Our target was a DUF1491 family protein.

Target sequence: MLEPRLKAELLVQALLRHAQAAARAAYVTRRGDAQSGAVLVKHVGPGFRCTVFQTAFADDGARRWLPMTGDLPVAEAEADAFVARQCRYDEDLWVVEIEAPEGWSPEAP

Starting nanobody, numbered sequentially along the chain: QVQLQESGGGLVQAGGSLRLSCAASGRISIIISTGWYRQAPGKERELVATITSGGITDYADSVRGRFTIARDNAKNTVYLQMNSLNPEDTAVYYCNALIDGLDEERLGVYWGQGTQVTVSS

Here is the predicted structure of the unmutated complex.
Amino acid sequence: MLEPRLKAELLVQALLRHAQAAARAAYVTRRGDAQSGAVLVKHVGPGFRCTVFQTAFADDGARRWLPMTGDLPVAEAEADAFVARQCRYDEDLWVVEIEAPEGWSPEAP
Amino acid sequence: QVQLQESGGGLVQAGGSLRLSCAASGRISIIISTGWYRQAPGKERELVATITSGGITDYADSVRGRFTIARDNAKNTVYLQMNSLNPEDTAVYYCNALIDGLDEERLGVYWGQGTQVTVSS
Repeated sequence: MLEPRLKAELLVQALLRHAQAAARAAYVTRRGDAQSGAVLVKHVGPGFRCTVFQTAFADDGARRWLPMTGDLPVAEAEADAFVARQCRYDEDLWVVEIEAPEGWSPEAP
Repeated sequence: QVQLQESGGGLVQAGGSLRLSCAASGRISIIISTGWYRQAPGKERELVATITSGGITDYADSVRGRFTIARDNAKNTVYLQMNSLNPEDTAVYYCNALIDGLDEERLGVYWGQGTQVTVSS
């Protein structure tokens, strides 16, 4: 019996609503499974320098957003290549692109 | 392709009224939330009013009681009725909307290009 449903679609909508309120451009560039819970966020910063974040669970169950491309922004082409690789591994993955200032993350929008 | 277009801006004397429209067109499944924003010269863009698909509204303190946001679902249009205008309301007014499109149109935040409102004394 599966109790925990997912919430990928709700998480995505929350990300988009926060971006809307902050007067930012944001898009779903790939829809995933509404119930899977896996979401990538591509932050597009000044100069098209990007960081790709993904949700992860710690052993204590805490959800976090991890900068999967590293702590420093990368070129957009490198970020897009990372996203493409992740999408090949996980067909249920959502991808959300958000344009925001340097230093932005989905953890503290 | 989904697009937003503002209209209804112009020149009006202080104390007057204007009604702005934000019309959405294209292949739309649902408009989840629409907001009006404004940007005066030399200032950052600020939120003015929002309305959800369920009709919940919210307003910036500076316009509460003077501006009213309303939605016409049949026309995919959101209106901003602006009364008791003063020169400090002069700005370019923008709308945005969180829209889930049909077919290949992306779920996302869409913006209009803006409409100028000028309030003279």

All structures and binding changes here were computed predictions, with nothing measured at the bench.

## Step 1: T52->I

With T52->I, the binder was predicted to hold the target about as tightly as before. This CDR2 threonine had no lasting contact, and isoleucine only grazed target R17, apparently too little to matter. The starting design remained the parent.

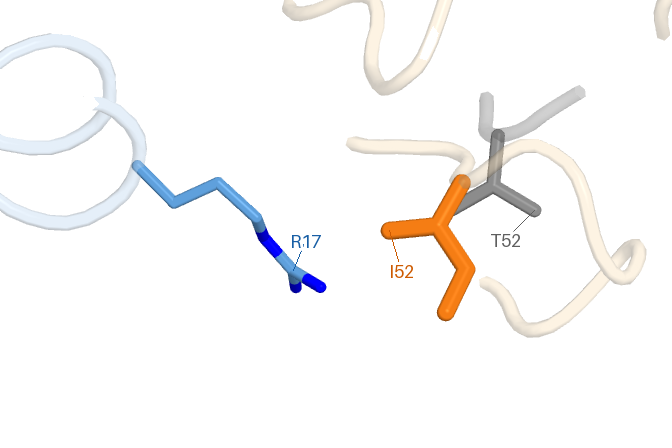
T52->I beside target R17, with the old side chain gray, the new one orange and the target blue. Here and below, any dashes link polar atoms that lie close in one sampled model; the text goes by what most predictions agree on, which may be fewer bonds.

## Step 2: I32->V/L98->P

For I32->V/L98->P, the predicted outcome was a large loss of affinity. In CDR1, I32 had brushed target R17, while L98 in CDR3 had rested against target L16 and R17. The variant could not be placed reliably. Proline may have distorted CDR3, though the two replacements cannot be judged separately.

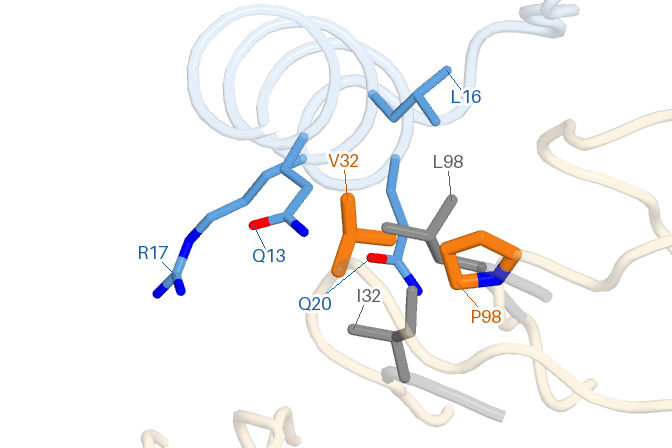
I32->V/L98->P with target Q13, L16, R17 and Q20.

## Step 3: V109->Y

Per the model, V109->Y probably lowered affinity sharply. This CDR3 valine had lain against target Q20, its backbone hydrogen-bonded to that of target A26. With tyrosine, no dependable binding arrangement emerged, perhaps because the ring was too bulky for a spot where the backbones met.

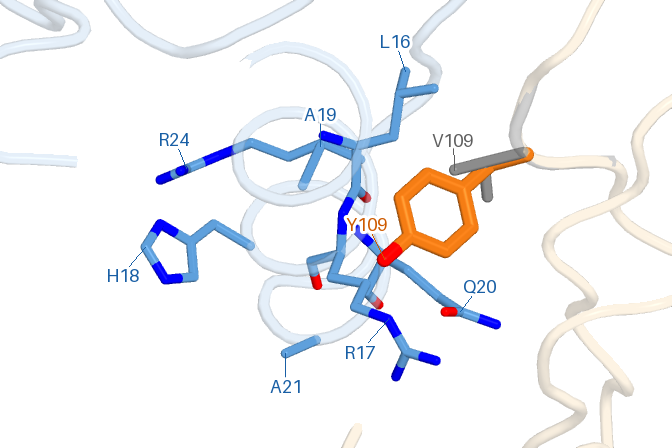
V109->Y laid onto the parent's pose, near target L16, A19, Q20 and R24.

## Step 4: N96->G/G108->N

With N96->G/G108->N in CDR3, the modelled binder held on far less tightly. N96 had touched target Q20 and hydrogen-bonded to its side chain and backbone, while G108 had skimmed target A26 and Y27. The variant's placement was uncertain. Losing the amide at 96 or crowding position 108 could each have been responsible.

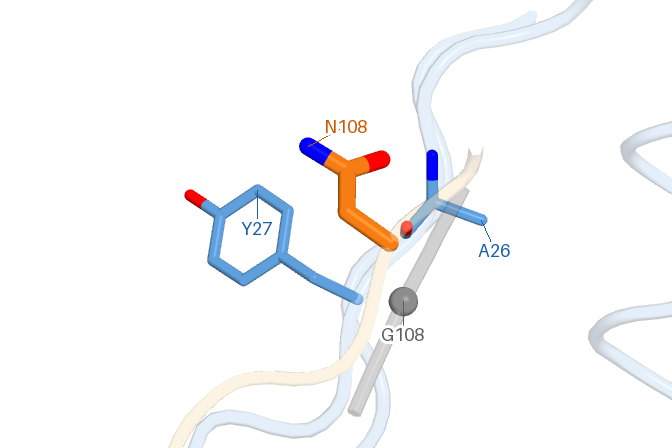
G108->N beside target A26 and Y27.

## Step 5: V109->I

For V109->I, the prediction was a gain of affinity. Isoleucine kept valine's contact with target Q20 and its backbone bond to target A26, and added packing against target A19 and A26. Its extra carbon seemed to fill space beside these small alanines, outweighing a lost hydrogen bond from binder N96 to the target's Q20 backbone. This variant became the parent.

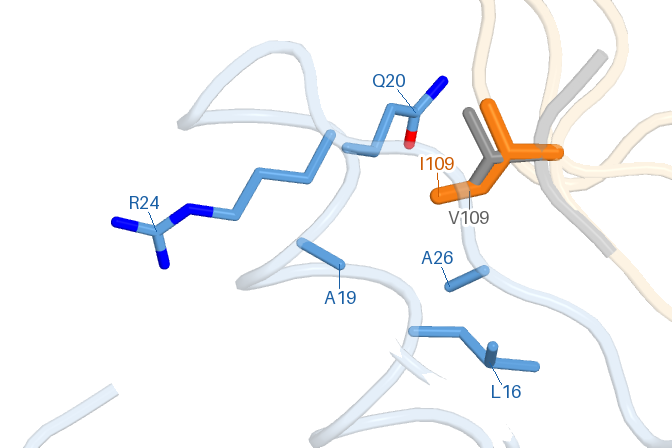
V109->I among target L16, A19, Q20, R24 and A26.

## Step 6: S33->D

According to the model, S33->D in CDR1 probably weakened binding greatly. Aspartate kept serine's backbone hydrogen bond to target Q20 and even gained packing and a salt bridge with target R17. However, binder L98 lost its contact with that arginine. Partly burying a charge may have been costly, but the contacts did not explain so large a drop.

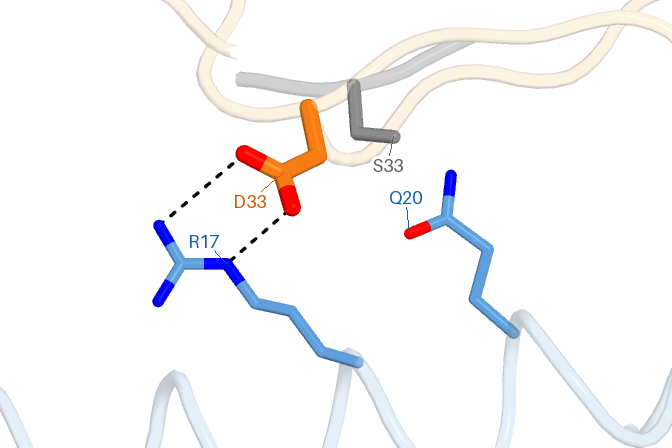
S33->D with target R17 and Q20.

## Step 7: T34->N/L107->V

With T34->N/L107->V, the binder was expected to bind less tightly. Position 34 in CDR1 only grazed target Q20, before and after. In CDR3, valine preserved leucine's packing and backbone bond with target V28 but no longer reached target L16. That lost hydrophobic contact was a plausible cause, although neither replacement was tested alone.

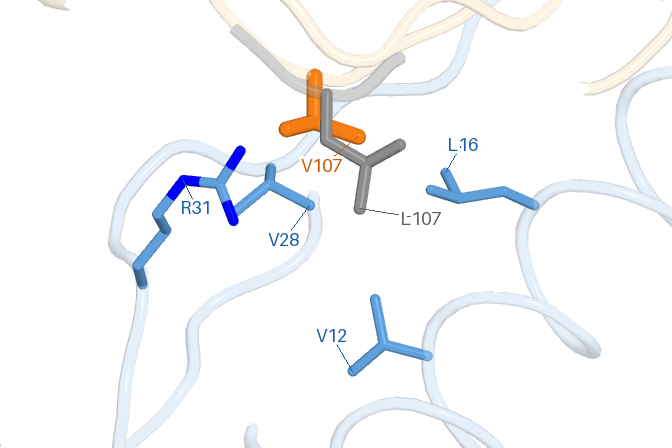
L107->V among target V12, L16, V28 and R31.

## Step 8: L107->Y

For L107->Y, the computed result was higher affinity. Tyrosine retained leucine's contacts with target L16 and V28, backbone bond included, and also reached target R31. An aromatic ring with a polar tip plausibly suited a hydrophobic patch bordered by arginine. Elsewhere, binder I32 settled against target Q13. The parent now carried L107->Y/V109->I.

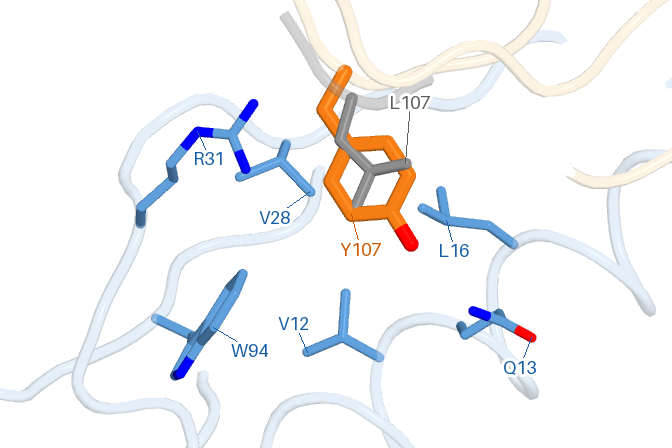
L107->Y with target L16, V28, R31 and their neighbors.

## Step 9: R106->V

Per the model, R106->V in CDR3 probably left affinity about the same. Valine leaned on target Y27 as arginine had, suggesting that this contact depended on nonpolar surface more than on charge. The parent kept R106.

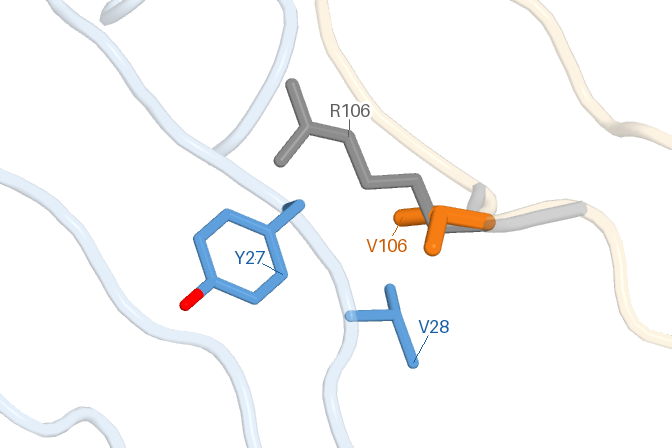
R106->V beside target Y27 and V28.

## Step 10: D100->I/I109->V

With D100->I/I109->V in CDR3, predicted binding was weaker. The salt bridge from D100 to target R31 gave way to a glancing contact, and valine at 109 gave up the packing against target A19 and A26. Undoing step 5 probably contributed, while the share due to D100->I remained unclear.

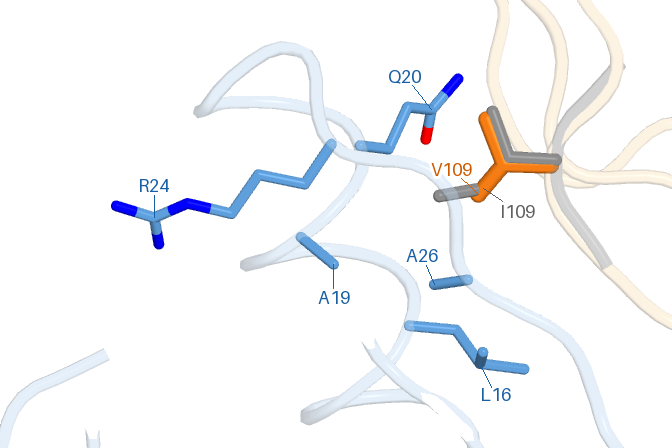
I109->V among target L16, A19, Q20, R24 and A26.

## Step 11: D100->E

For D100->E, the prediction was essentially no change in affinity. Glutamate, longer but equally charged, preserved the salt bridge to target R31, so the extra reach seemed to offer nothing. The parent kept its aspartate.

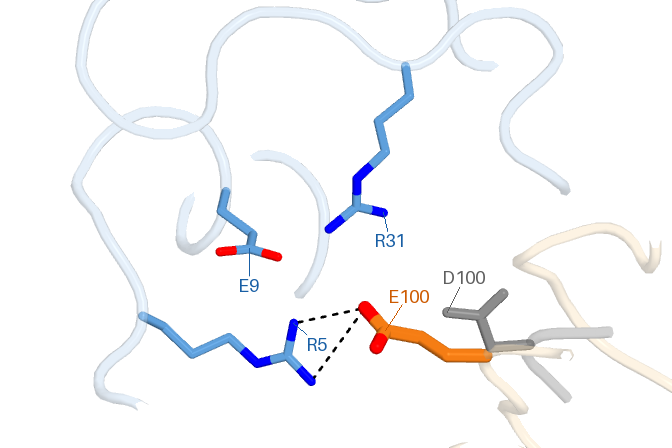
D100->E with target R5, E9 and R31.

## Step 12: L98->Y

The model indicated that L98->Y probably cut affinity steeply. The parent's leucine had sat against L16 on the target's helix, whereas the tyrosine variant yielded no trustworthy complex. The space beside the helix may have been too tight for an aromatic ring.

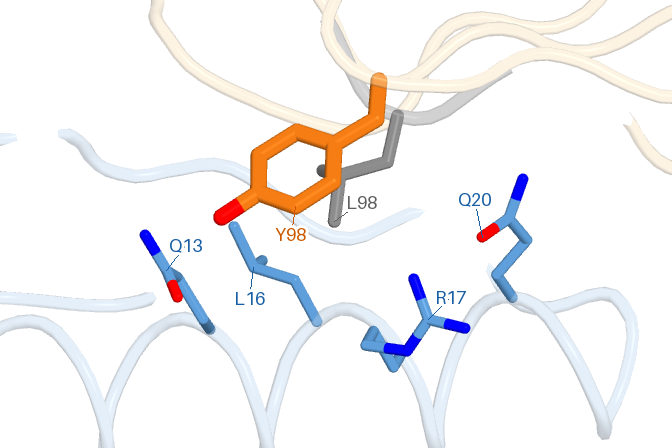
L98->Y with target Q13, L16, R17 and Q20.

## Step 13: L98->R/G108->Q

With L98->R/G108->Q, the binder was predicted to bind much less tightly. L98 had pressed on target L16, and G108 had brushed target A26 and Y27. The new contacts could not be assigned with confidence. A positive charge near target L16 and R17 may have been unfavorable, as may extra bulk at 108.

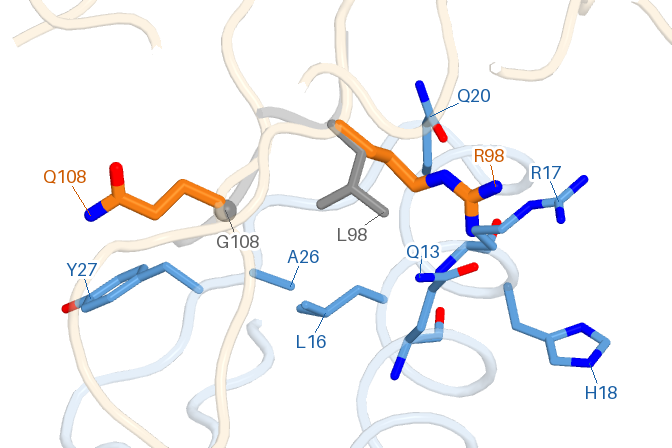
L98->R/G108->Q laid onto the parent's pose, near target L16, R17, A26 and Y27.

## Step 14: Y107->W

For Y107->W, the predicted outcome was a loss of affinity. Tryptophan kept tyrosine's contacts with target L16 and V28, including the backbone bond, and spread onto target E9, V12, Q13 and W94. Yet it left target R31, and binder N96 stopped packing against target Q20. The larger ring may have shifted the loop, at a cost its wider contact did not repay.

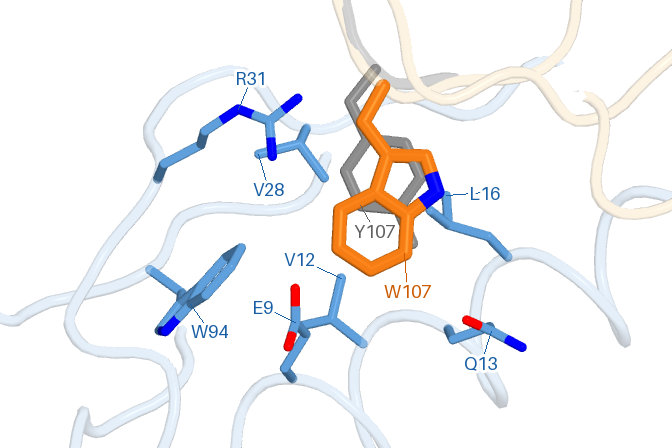
Y107->W among target E9, V12, Q13, L16, V28, R31 and W94.

## Step 15: G101->Q/Y107->I

Per the model, G101->Q/Y107->I in CDR3 probably reduced affinity severely. G101 had lightly touched target R31, while Y107 had covered target L16, V28 and R31. No reliable pose was found for the variant. Loss of the ring, or of glycine's flexibility, could have been the reason.

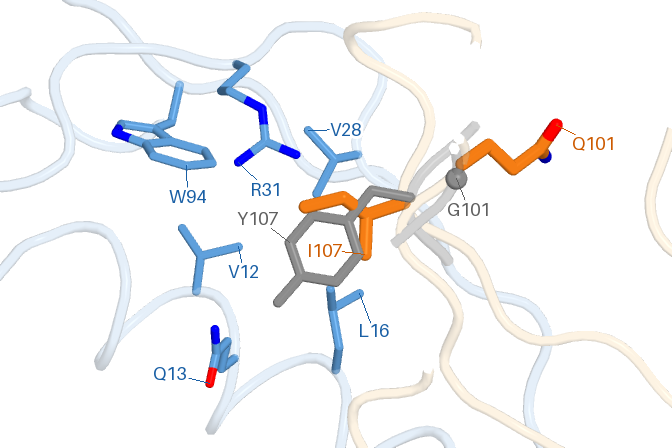
G101->Q/Y107->I with target L16, V28, R31 and their neighbors.

## Step 16: D100->N

With D100->N, the modelled binder held the target about as tightly as the parent did. Neutral asparagine exchanged the salt bridge to target R31 for a hydrogen bond, suggesting that a polar partner was enough. The replacement was not carried forward.

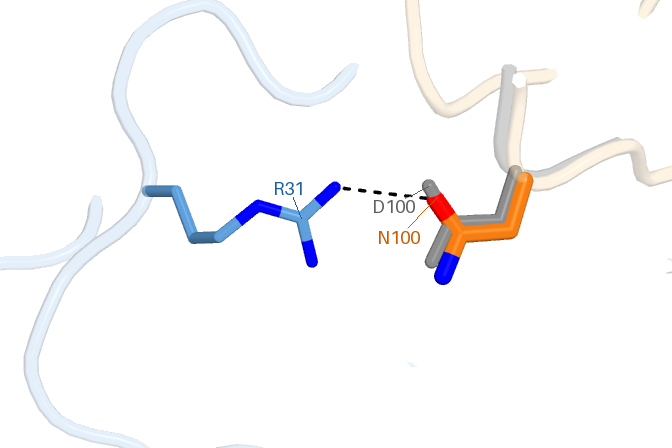
D100->N beside target R31.

## Step 17: G35->L/E104->G

For G35->L/E104->G, the prediction was a gain of affinity. In CDR1, glycine had scarcely reached target Q20, whereas leucine packed against it. The binder's framework Y37 gained hydrogen bonds to the backbones of target A21 and A23, though binder N96 lost its packing with target Q20. Position 104 in CDR3 had no persistent contact either way, so leucine was the likelier contributor, but it was never tested alone. Both replacements were kept.

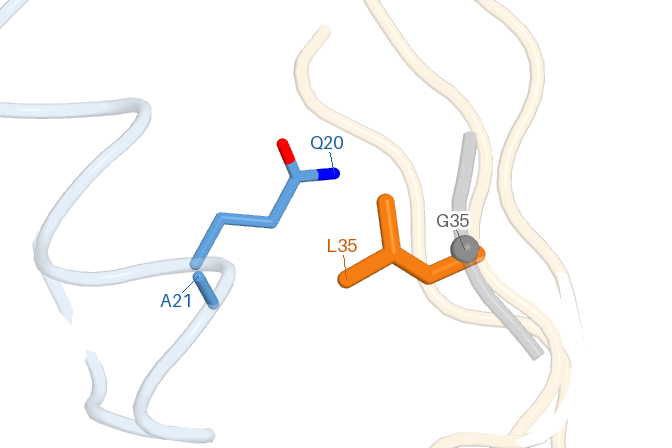
G35->L beside target Q20 and A21.

## What the predictions favored

The best design carried G35->L/E104->G/L107->Y/V109->I. It had a confidently modelled interface and was predicted to bind far better than the starting nanobody.

Final sequence: QVQLQESGGGLVQAGGSLRLSCAASGRISIIISTLWYRQAPGKERELVATITSGGITDYADSVRGRFTIARDNAKNTVYLQMNSLNPEDTAVYYCNALIDGLDGERYGIYWGQGTQVTVSS

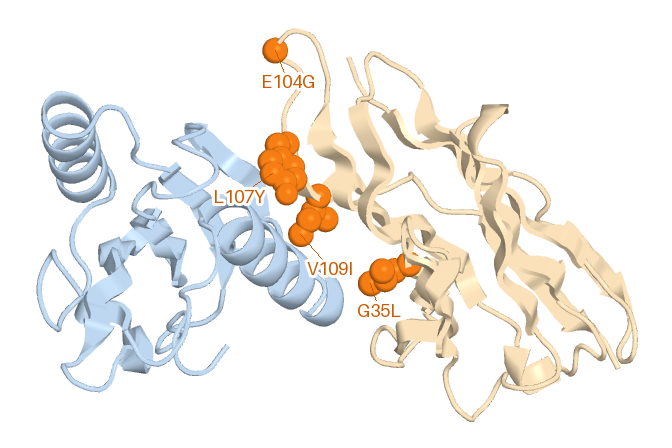
The final complex, with the target pale blue, the binder pale orange and the side chains that differ from the start as orange spheres.

CDR3 carried much of the interface, with backbone bonds from binder positions 107 and 109 to the target strand at V28 and A26. The predictions favored tyrosine at 107, spanning target L16, V28 and R31, and isoleucine at 109, against target A19, Q20 and A26. Along the target helix, they favored keeping binder L98 on L16 and R17. Target Q20 was surrounded by hydrogen bonds from binder S33, Y37 and N96 and by packing from L35, which arrived together with G104. Binder I32 rested on target Q13, and framework Y37 and W111 on target A23.

Other binder positions were more forgiving. Position 100 accepted an acid or an amide facing target R31, 106 accepted arginine or valine, and 52 accepted threonine or isoleucine.

The predictions argued against tyrosine at 98 or 109, tryptophan at 107 and aspartate at 33. More tentatively, since these came in pairs, they disfavored proline or arginine at 98, glycine at 96, valine or isoleucine at 107, and replacing the glycines at 101 and 108. Overall, they favored side chains sized to fill the available space while preserving the backbone pairing with the target strand.